Designing a minibinder for a putative zinc ribbon protein

A tryptophan on one of the target's helices offers a broad aromatic surface, with a phenylalanine about a turn away on one side and an arginine on the other. The target is a putative zinc ribbon domain-containing protein from Flavobacteriaceae, possibly just one domain of it, and the binder has 64 residues. All structures and effects here come from computation, not experiment.

Target sequence: METIRTSKFCQSCGMPMKKDPQHGGLNKDGTKSADYCSYCYVNGEFTFKGNAKEMQAFCKEKMIEQGSSKFLAWLFTRSIPWLSRWRTKGK

Starting binder: NNSMSKKKKKLVKEFFNGILDYLEAMGMATPEEIAEARELVEEIAKQPVEVVEKDYDSFKDFYQ

The two are predicted to dock like this:
């Protein structure tokens, strides 16, 4: 039995990884990402090309479209700039 | 029971406003964003109790 360490939240969009039906995005080598969800990470590349502020707006809009209140959509996206994808030390 | 529904809405409103107080103190949102968010909490409190409870349950489920 192998224990694979995974992030609790997608490090690109902030959704809980446990809610990802694909159980992680797809790395270039065909394995599942431990850090990014299947909506954000396909074949080793991020599907969203904007910056963190644009990701916040996109995720808020998508959550509202799916029935979340404006408050919750705003609340959940507050953490996005702190996710590891957006906090690169190489800037 | 209408009295129980009003109490539940008040508790959820206080809970969300407490979260906003925390975010403001931690600098995770600007004062302007916090003011707008507090207005959204007031709008939620005007909804039927079933909607208010759904938002609270969604919040709990998201972070569990």
């Amino acid at each position: 039995m192998e224990t694979i360490r995974t992030s609790k939240f997608c490090q690109s969009c902030g959704m809980p990884m446990k809610k990802d039906p694909q159980h992680g995005g797809l790395n270039k080598d065909g394995t599942k990402s431990a850090d990014y969800c299947s909506y954000c990470y396909v074949n080793g590349e991020f599907t969203f090309k904007g910056n963190a502020k644009e990701m916040q707006a996109f995720c808020k809009e998508k959550m509202i479209e799916q029935g979340s209140s404006k408050f919750l959509a705003w609340l959940f996206t507050r953490s996005i700039p702190w996710l590891s994808r957006w906090r690169t030390k190489g800037k | 029971n209408n009295s129980m529904s009003k109490k539940k809405k008040k508790l959820v409103k206080e809970f969300f406003n407490g979260i906003l107080d925390y975010l403001e103190a931690m600098g995770m949102a600007t004062p302007e964003e916090i003011a707008e968010a507090r207005e959204l909490v007031e709008e939620i409190a005007k909804q039927p109790v079933e909607v208010v409870e759904k938002d609270y349950d969604s919040f709990k489920d998201f972070y569990q």

That tryptophan is the target's W74, flanked by F71 and R78. The binder's first two helices lie against F71 and W74, while its third meets the target's L72, L75 and F76 and reaches toward F9 and P16. Each mutant is made from the incumbent, the best binder so far, and compared with it.

1. Is F59L predicted to improve binding, or is it a liability? Neither; it is about neutral. On binder helix 3, F59 rests against the target's L72, L75 and F76, and the smaller leucine keeps L75 and F76. Elsewhere, binder M28 gains contact with target W82, while binder A37 loses target F71. An aromatic ring seems dispensable here. The starting design remains the incumbent.

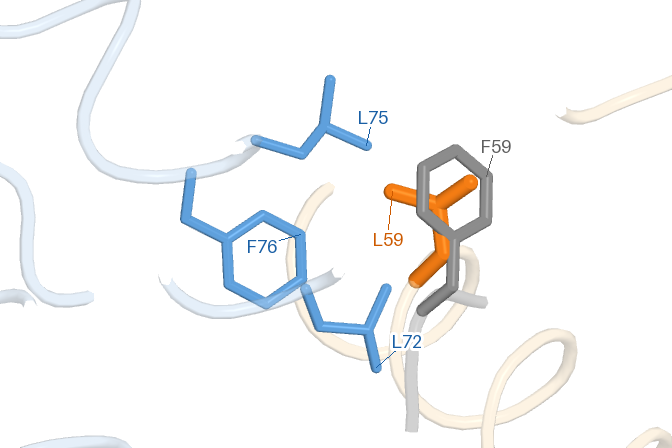
F59L beside target L72, L75 and F76, with the old side chain in gray, the new one in orange and target residues in blue. These views use one predicted model apiece and draw its polar contacts as dashes; the discussion ignores those that don't recur across predictions.

2. Is E33Y+A37F+D55V a predicted improvement on the incumbent? No, a step backward. In the starting binder, E33 lies on target W74 and forms a salt bridge with R78, A37 touches target F71 and W74, and D55 hydrogen bonds to target S69. The mutations remove those polar groups and put a ring where a methyl sat. The mutant cannot be placed reliably on the target, and no single mutation can be blamed.

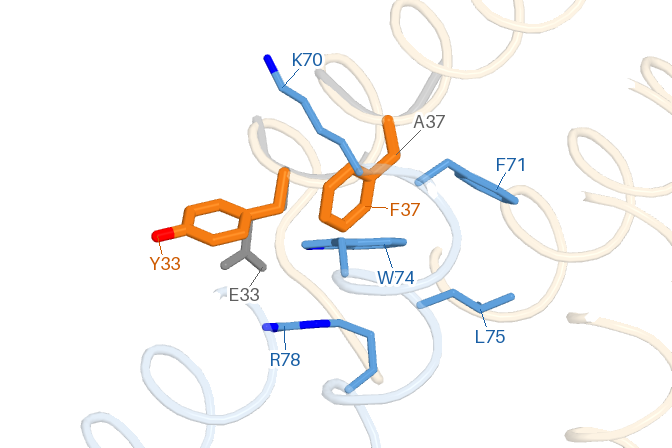
E33Y and A37F laid onto the earlier design's pose, near target F71, W74 and R78.

3. Is E33R worth pursuing for binding? No, it is predicted to bind worse. This mutation reverses a charge on binder helix 2, so the target's R78 would face another arginine in place of its salt-bridge partner. Repulsion is a plausible cause, though the mutant's position is too uncertain to show it.

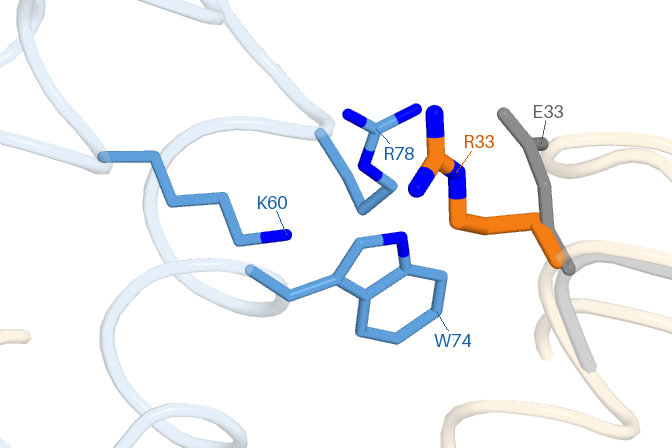
E33R laid onto the earlier design's pose, near target K60, W74 and R78.

4. If we swap in L20W+D55V, does the modelled binder hold the target any differently? Yes, its hold weakens. L20, on binder helix 1, fits against the target's F71 and W74, where tryptophan may be too bulky. Valine at binder position 55 cannot hydrogen bond to target S69. Either could explain the loss, and no dependable binding arrangement emerges.

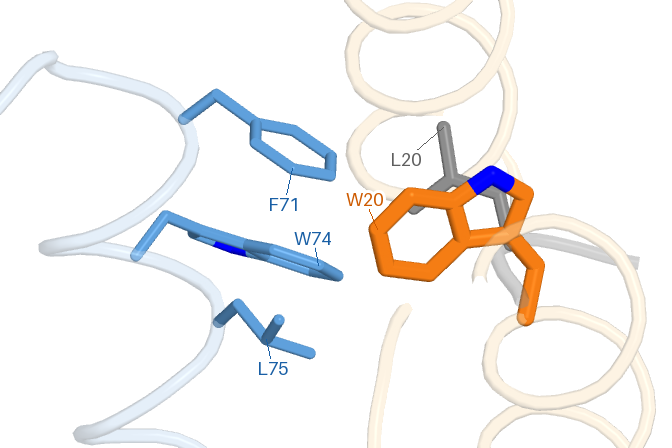
L20W beside target F71, W74 and L75.

5. Does E33T+I44F+D55E help predicted binding or hurt it? It hurts. Threonine gives up the charge that pairs with the target's R78, phenylalanine enlarges a binder side chain already touching target F71, and glutamate lengthens the one that meets target S69. The modelled complex is unreliable, so these effects cannot be separated.

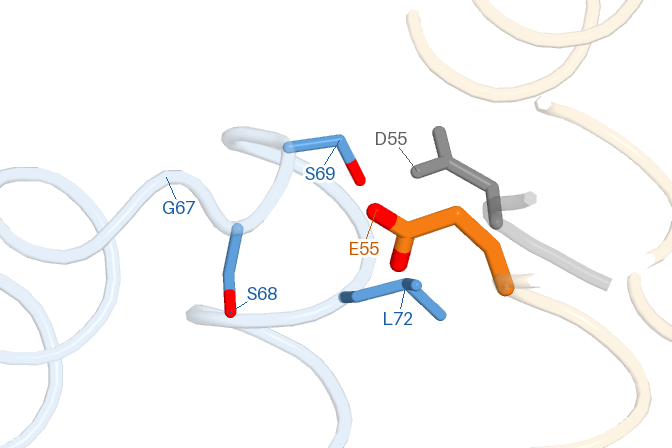
D55E beside target S68, S69 and L72.

6. Is E33L expected to improve on the incumbent? No, it falls behind. Leucine could in principle cover the target's W74 as the glutamate does, but it offers R78 no charge, and the model finds no convincing fit. Since both a positive and a nonpolar replacement fail on their own, the acidic group of binder E33 probably matters.

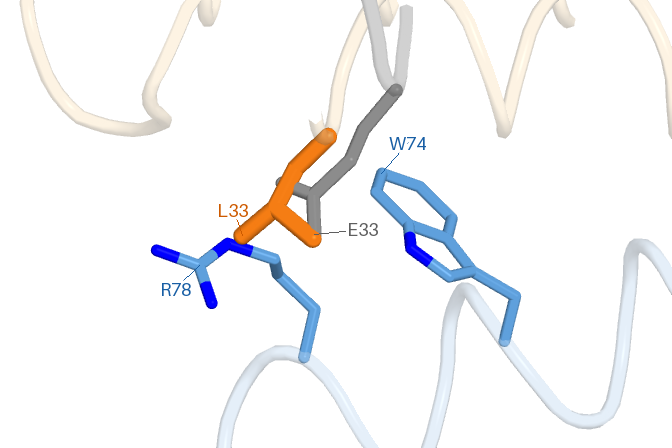
E33L beside target W74 and R78.

7. Is M28F+E33Y+V41I worth following up? No, its predicted binding is weaker. M28, in a binder loop, only grazes the target's R78 and W82, while V41, on helix 2, sits against target F71. Both grow bulkier, and the salt bridge from binder E33 is again given up. That loss may be enough, but with the mutant's placement in doubt, the other mutations cannot be judged.

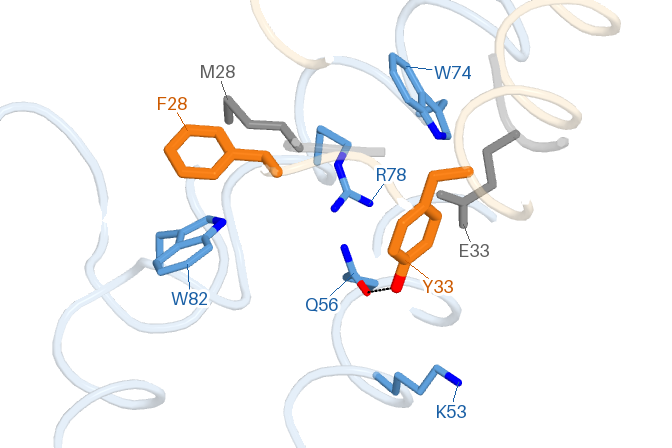
E33Y and M28F near target W74, R78 and W82.

8. With A37L, does the binder's predicted grip change? Yes, it loosens. The small methyl of A37 lets binder helix 2 lie close to the target's F71 and W74. Leucine probably needs more room than these rings leave, although no trustworthy structure of the mutant complex confirms a clash.

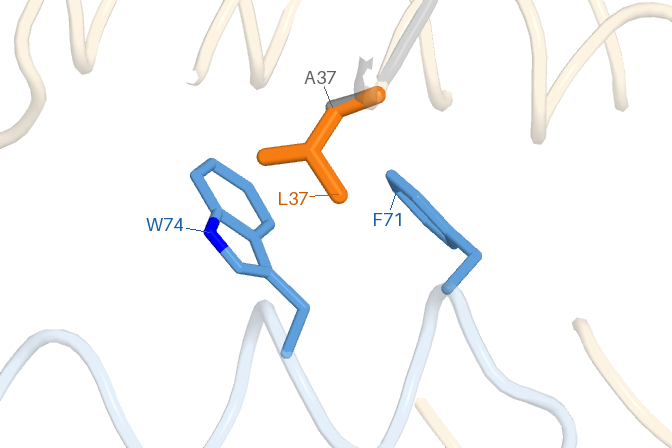
A37L laid onto the earlier design's pose, beside target F71 and W74.

9. Is Q64H a predicted asset or a liability? A liability. Q64, the binder's last residue, makes a backbone hydrogen bond to the target's K18, and with histidine the binding arrangement becomes uncertain. Histidine could offer the same backbone atoms, so the contacts do not explain the decline.

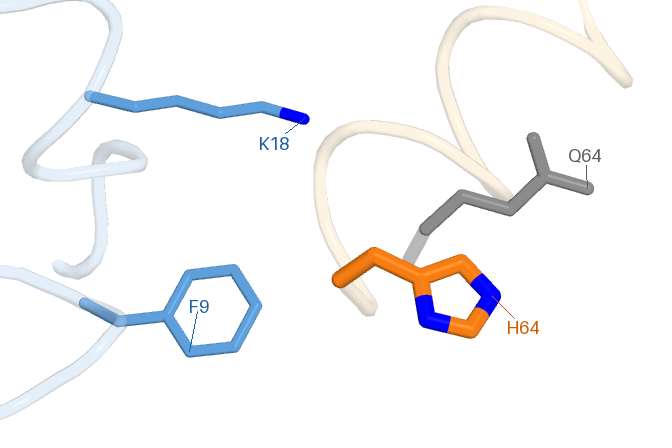
Q64H beside target F9 and K18.

10. Does E33Q+L40H+D55F come out ahead of the incumbent in the predictions? No, it comes out behind. Glutamine keeps the shape of binder E33 but lacks its charge. Histidine brings polarity to where binder L40 lies against target K70 and F71, and phenylalanine cannot hydrogen bond to target S69. Any of these could contribute, and the mutant has no well-defined position on the target.

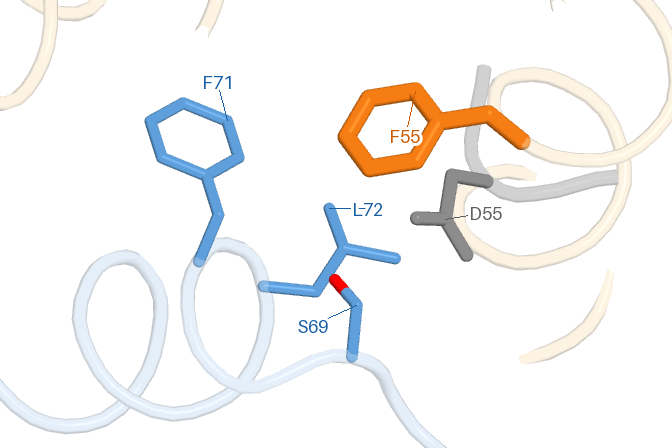
D55F beside target S69, F71 and L72.

11. Is I44M worth pursuing for binding? Yes, it is predicted to bind better. I44, on binder helix 2, touches the target's F71, whereas methionine has no lasting contact with the target. Binder A37 also loses F71, while binder Y63 gains a backbone hydrogen bond to target K8. The flexible, unbranched side chain may let the binder settle differently, but the local contacts do not explain the gain. This mutant becomes the incumbent.

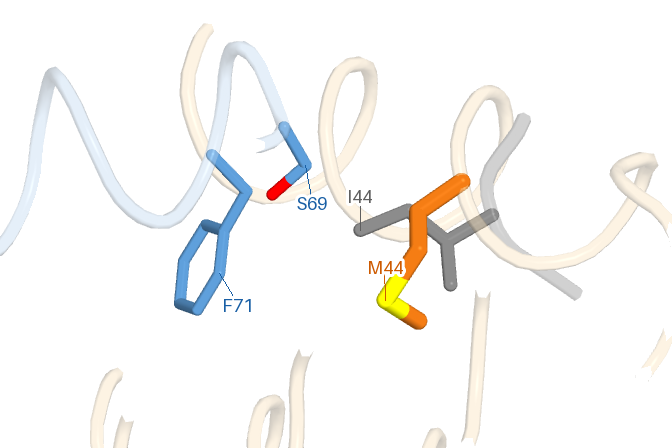
I44M near target S69 and F71.

12. If we swap in F16V+L23H+V41R, does the modelled hold change? Yes, it is far weaker. The binder's F16 and V41 both press on the target's F71, and binder L23 covers target W74. The mutations shrink the first, charge the second and make the third polar, and no credible complex results. Stripping nonpolar cover from both rings is the likely cause, though each mutation's share is unknown.

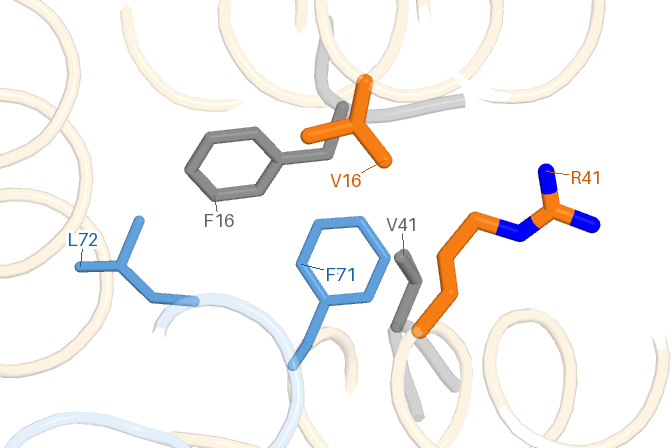
F16V and V41R near target F71 and L72.

13. Does D55N+Q64N improve predicted binding, or set it back? It improves it. Like the aspartate, binder N55 hydrogen bonds to the target's S69 and touches L72, and binder N64 keeps the backbone hydrogen bond to target K18. A neutral amide may sit more comfortably than a charge beside L72, but the unchanged contacts cannot say which mutation helps. Both pass into the new incumbent.

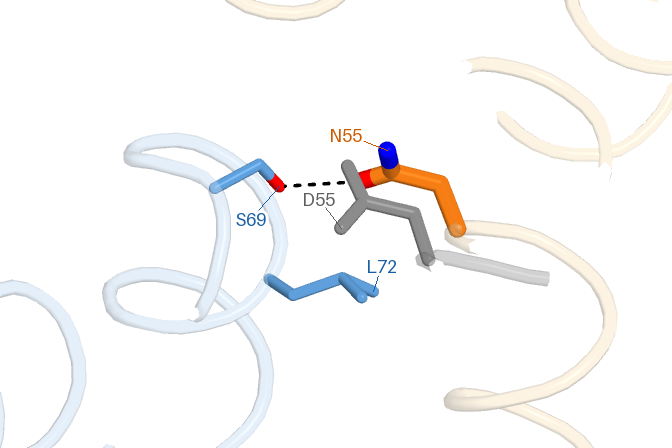
D55N beside target S69 and L72.

14. Is S58E a predicted improvement on the incumbent? Yes, a step forward. S58, on binder helix 3, hardly reaches the target's L72 and F76. The longer glutamate lies against both and hydrogen bonds to target S68. Its methylenes apparently suit the nonpolar patch while its tip finds a polar partner. S58E is carried forward.

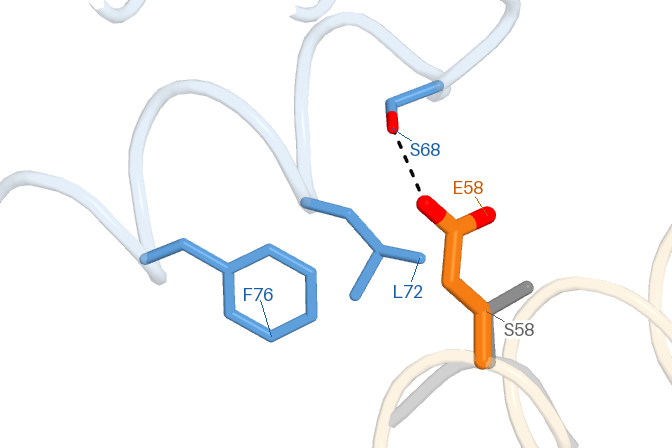
S58E beside target S68, L72 and F76.

15. Is E58Y worth taking further? No, it is predicted to bind far worse. Tyrosine still touches the target's L72 and F76, and binder F59 gains contact with F76, but the hydrogen bond to target S68 disappears. Serine lacked that bond too, so the size of the drop may also reflect a poor fit for the rigid ring. E58 stays.

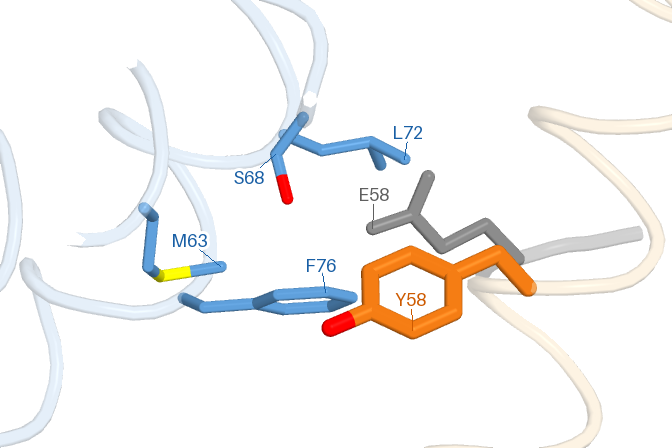
E58Y beside target S68, L72 and F76.

16. With I19V+L20V+A37G, does the binder hold on any differently? Yes, it is predicted to hold on better. Binder V19 meets the target's L75, which isoleucine only brushed; V20 keeps target W74 but leaves F71; and G37 scarcely touches either ring. Binder E36 gains a salt bridge with target K60, binder E33 a backbone hydrogen bond to W74, and binder L23 contact with target R78. The binder's F16, M28 and E58 lose contact with target L72, a backbone hydrogen bond to R78, and contact with F76, respectively. Smaller side chains may let the helices reseat, though no single mutation can be credited. All three join the incumbent.

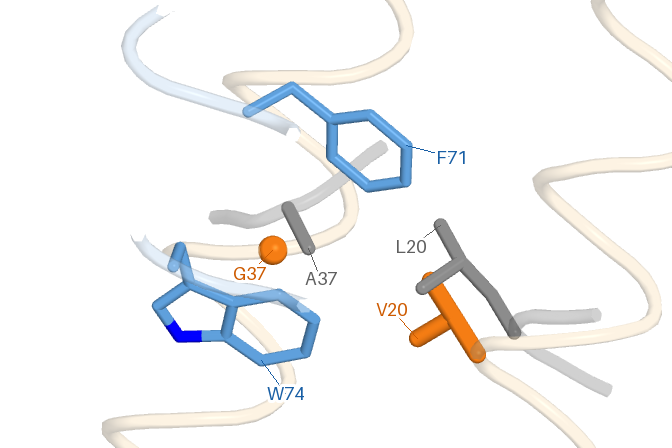
L20V and A37G beside target F71 and W74.

17. Does E24L benefit predicted binding, or is it a liability? It is a liability. At this position on binder helix 1, neither glutamate nor leucine makes sustained contact with the target, so the contacts offer no explanation. The lost charge may matter indirectly. E24 stays.

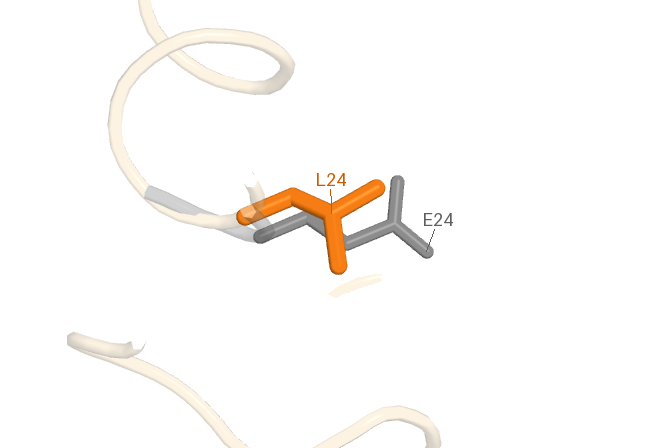
E24L, with no target residue close enough to be drawn.

18. Is V41I+F62Y expected to improve on the incumbent? No, they are roughly equal. Binder I41 touches the target's F71 as valine does. On binder helix 3, Y62 keeps the phenylalanine's contacts with target F9, P16 and F76 and adds a hydrogen bond to the backbone of target G14. That extra bond brings the pair no net gain, and neither mutation is kept.

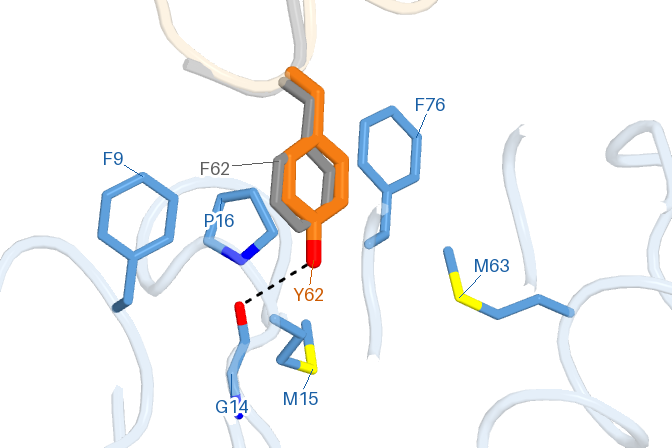
F62Y beside target F9, G14, P16 and F76.

The best design overall is mutant 16, which differs from the start by I19V+L20V+A37G+I44M+D55N+S58E+Q64N. It is predicted to bind far better than the starting binder, with a confidently modelled interface.

Final binder: NNSMSKKKKKLVKEFFNGVVDYLEAMGMATPEEIAEGRELVEEMAKQPVEVVEKNYDEFKDFYN

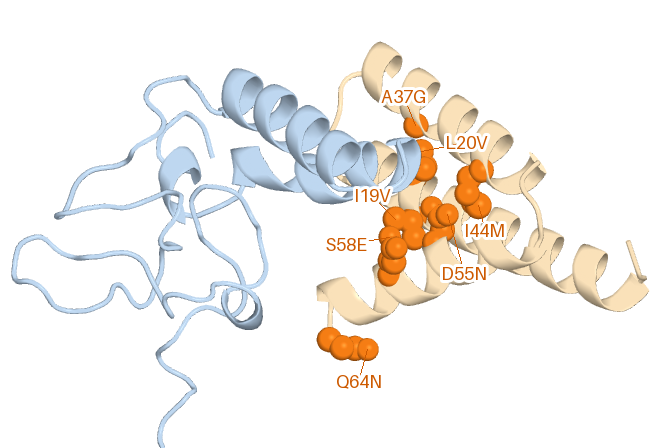
The whole final complex, with the target in pale blue, the binder in pale orange and side chains that differ from the start as orange spheres.

The predictions favor close nonpolar cover for the target's F71 and W74, supplied by the binder's F16, V20, L23, L40 and V41, with a very small residue at position 37. A second nonpolar patch, the target's L75, F76, F9 and P16, takes binder V19, phenylalanine or leucine at 59, and aromatic rings at 62 and 63.

Around these patches, the predictions favor acidic binder residues opposite the target's positive charges: above all E33 for R78, with E36 for K60 and D61 for K19. Binder position 55 suits a short hydrogen-bonding partner for target S69. Position 58 suits glutamate beside target L72, although its bond to S68 is not evident in the final model.

They disfavor removing the acid at binder position 33, adding bulk at 37, or placing tyrosine at 58, leucine at 24 or histidine at 64. Shrinking the cover over the target's F71 and W74 while adding polar or charged groups there also fares badly.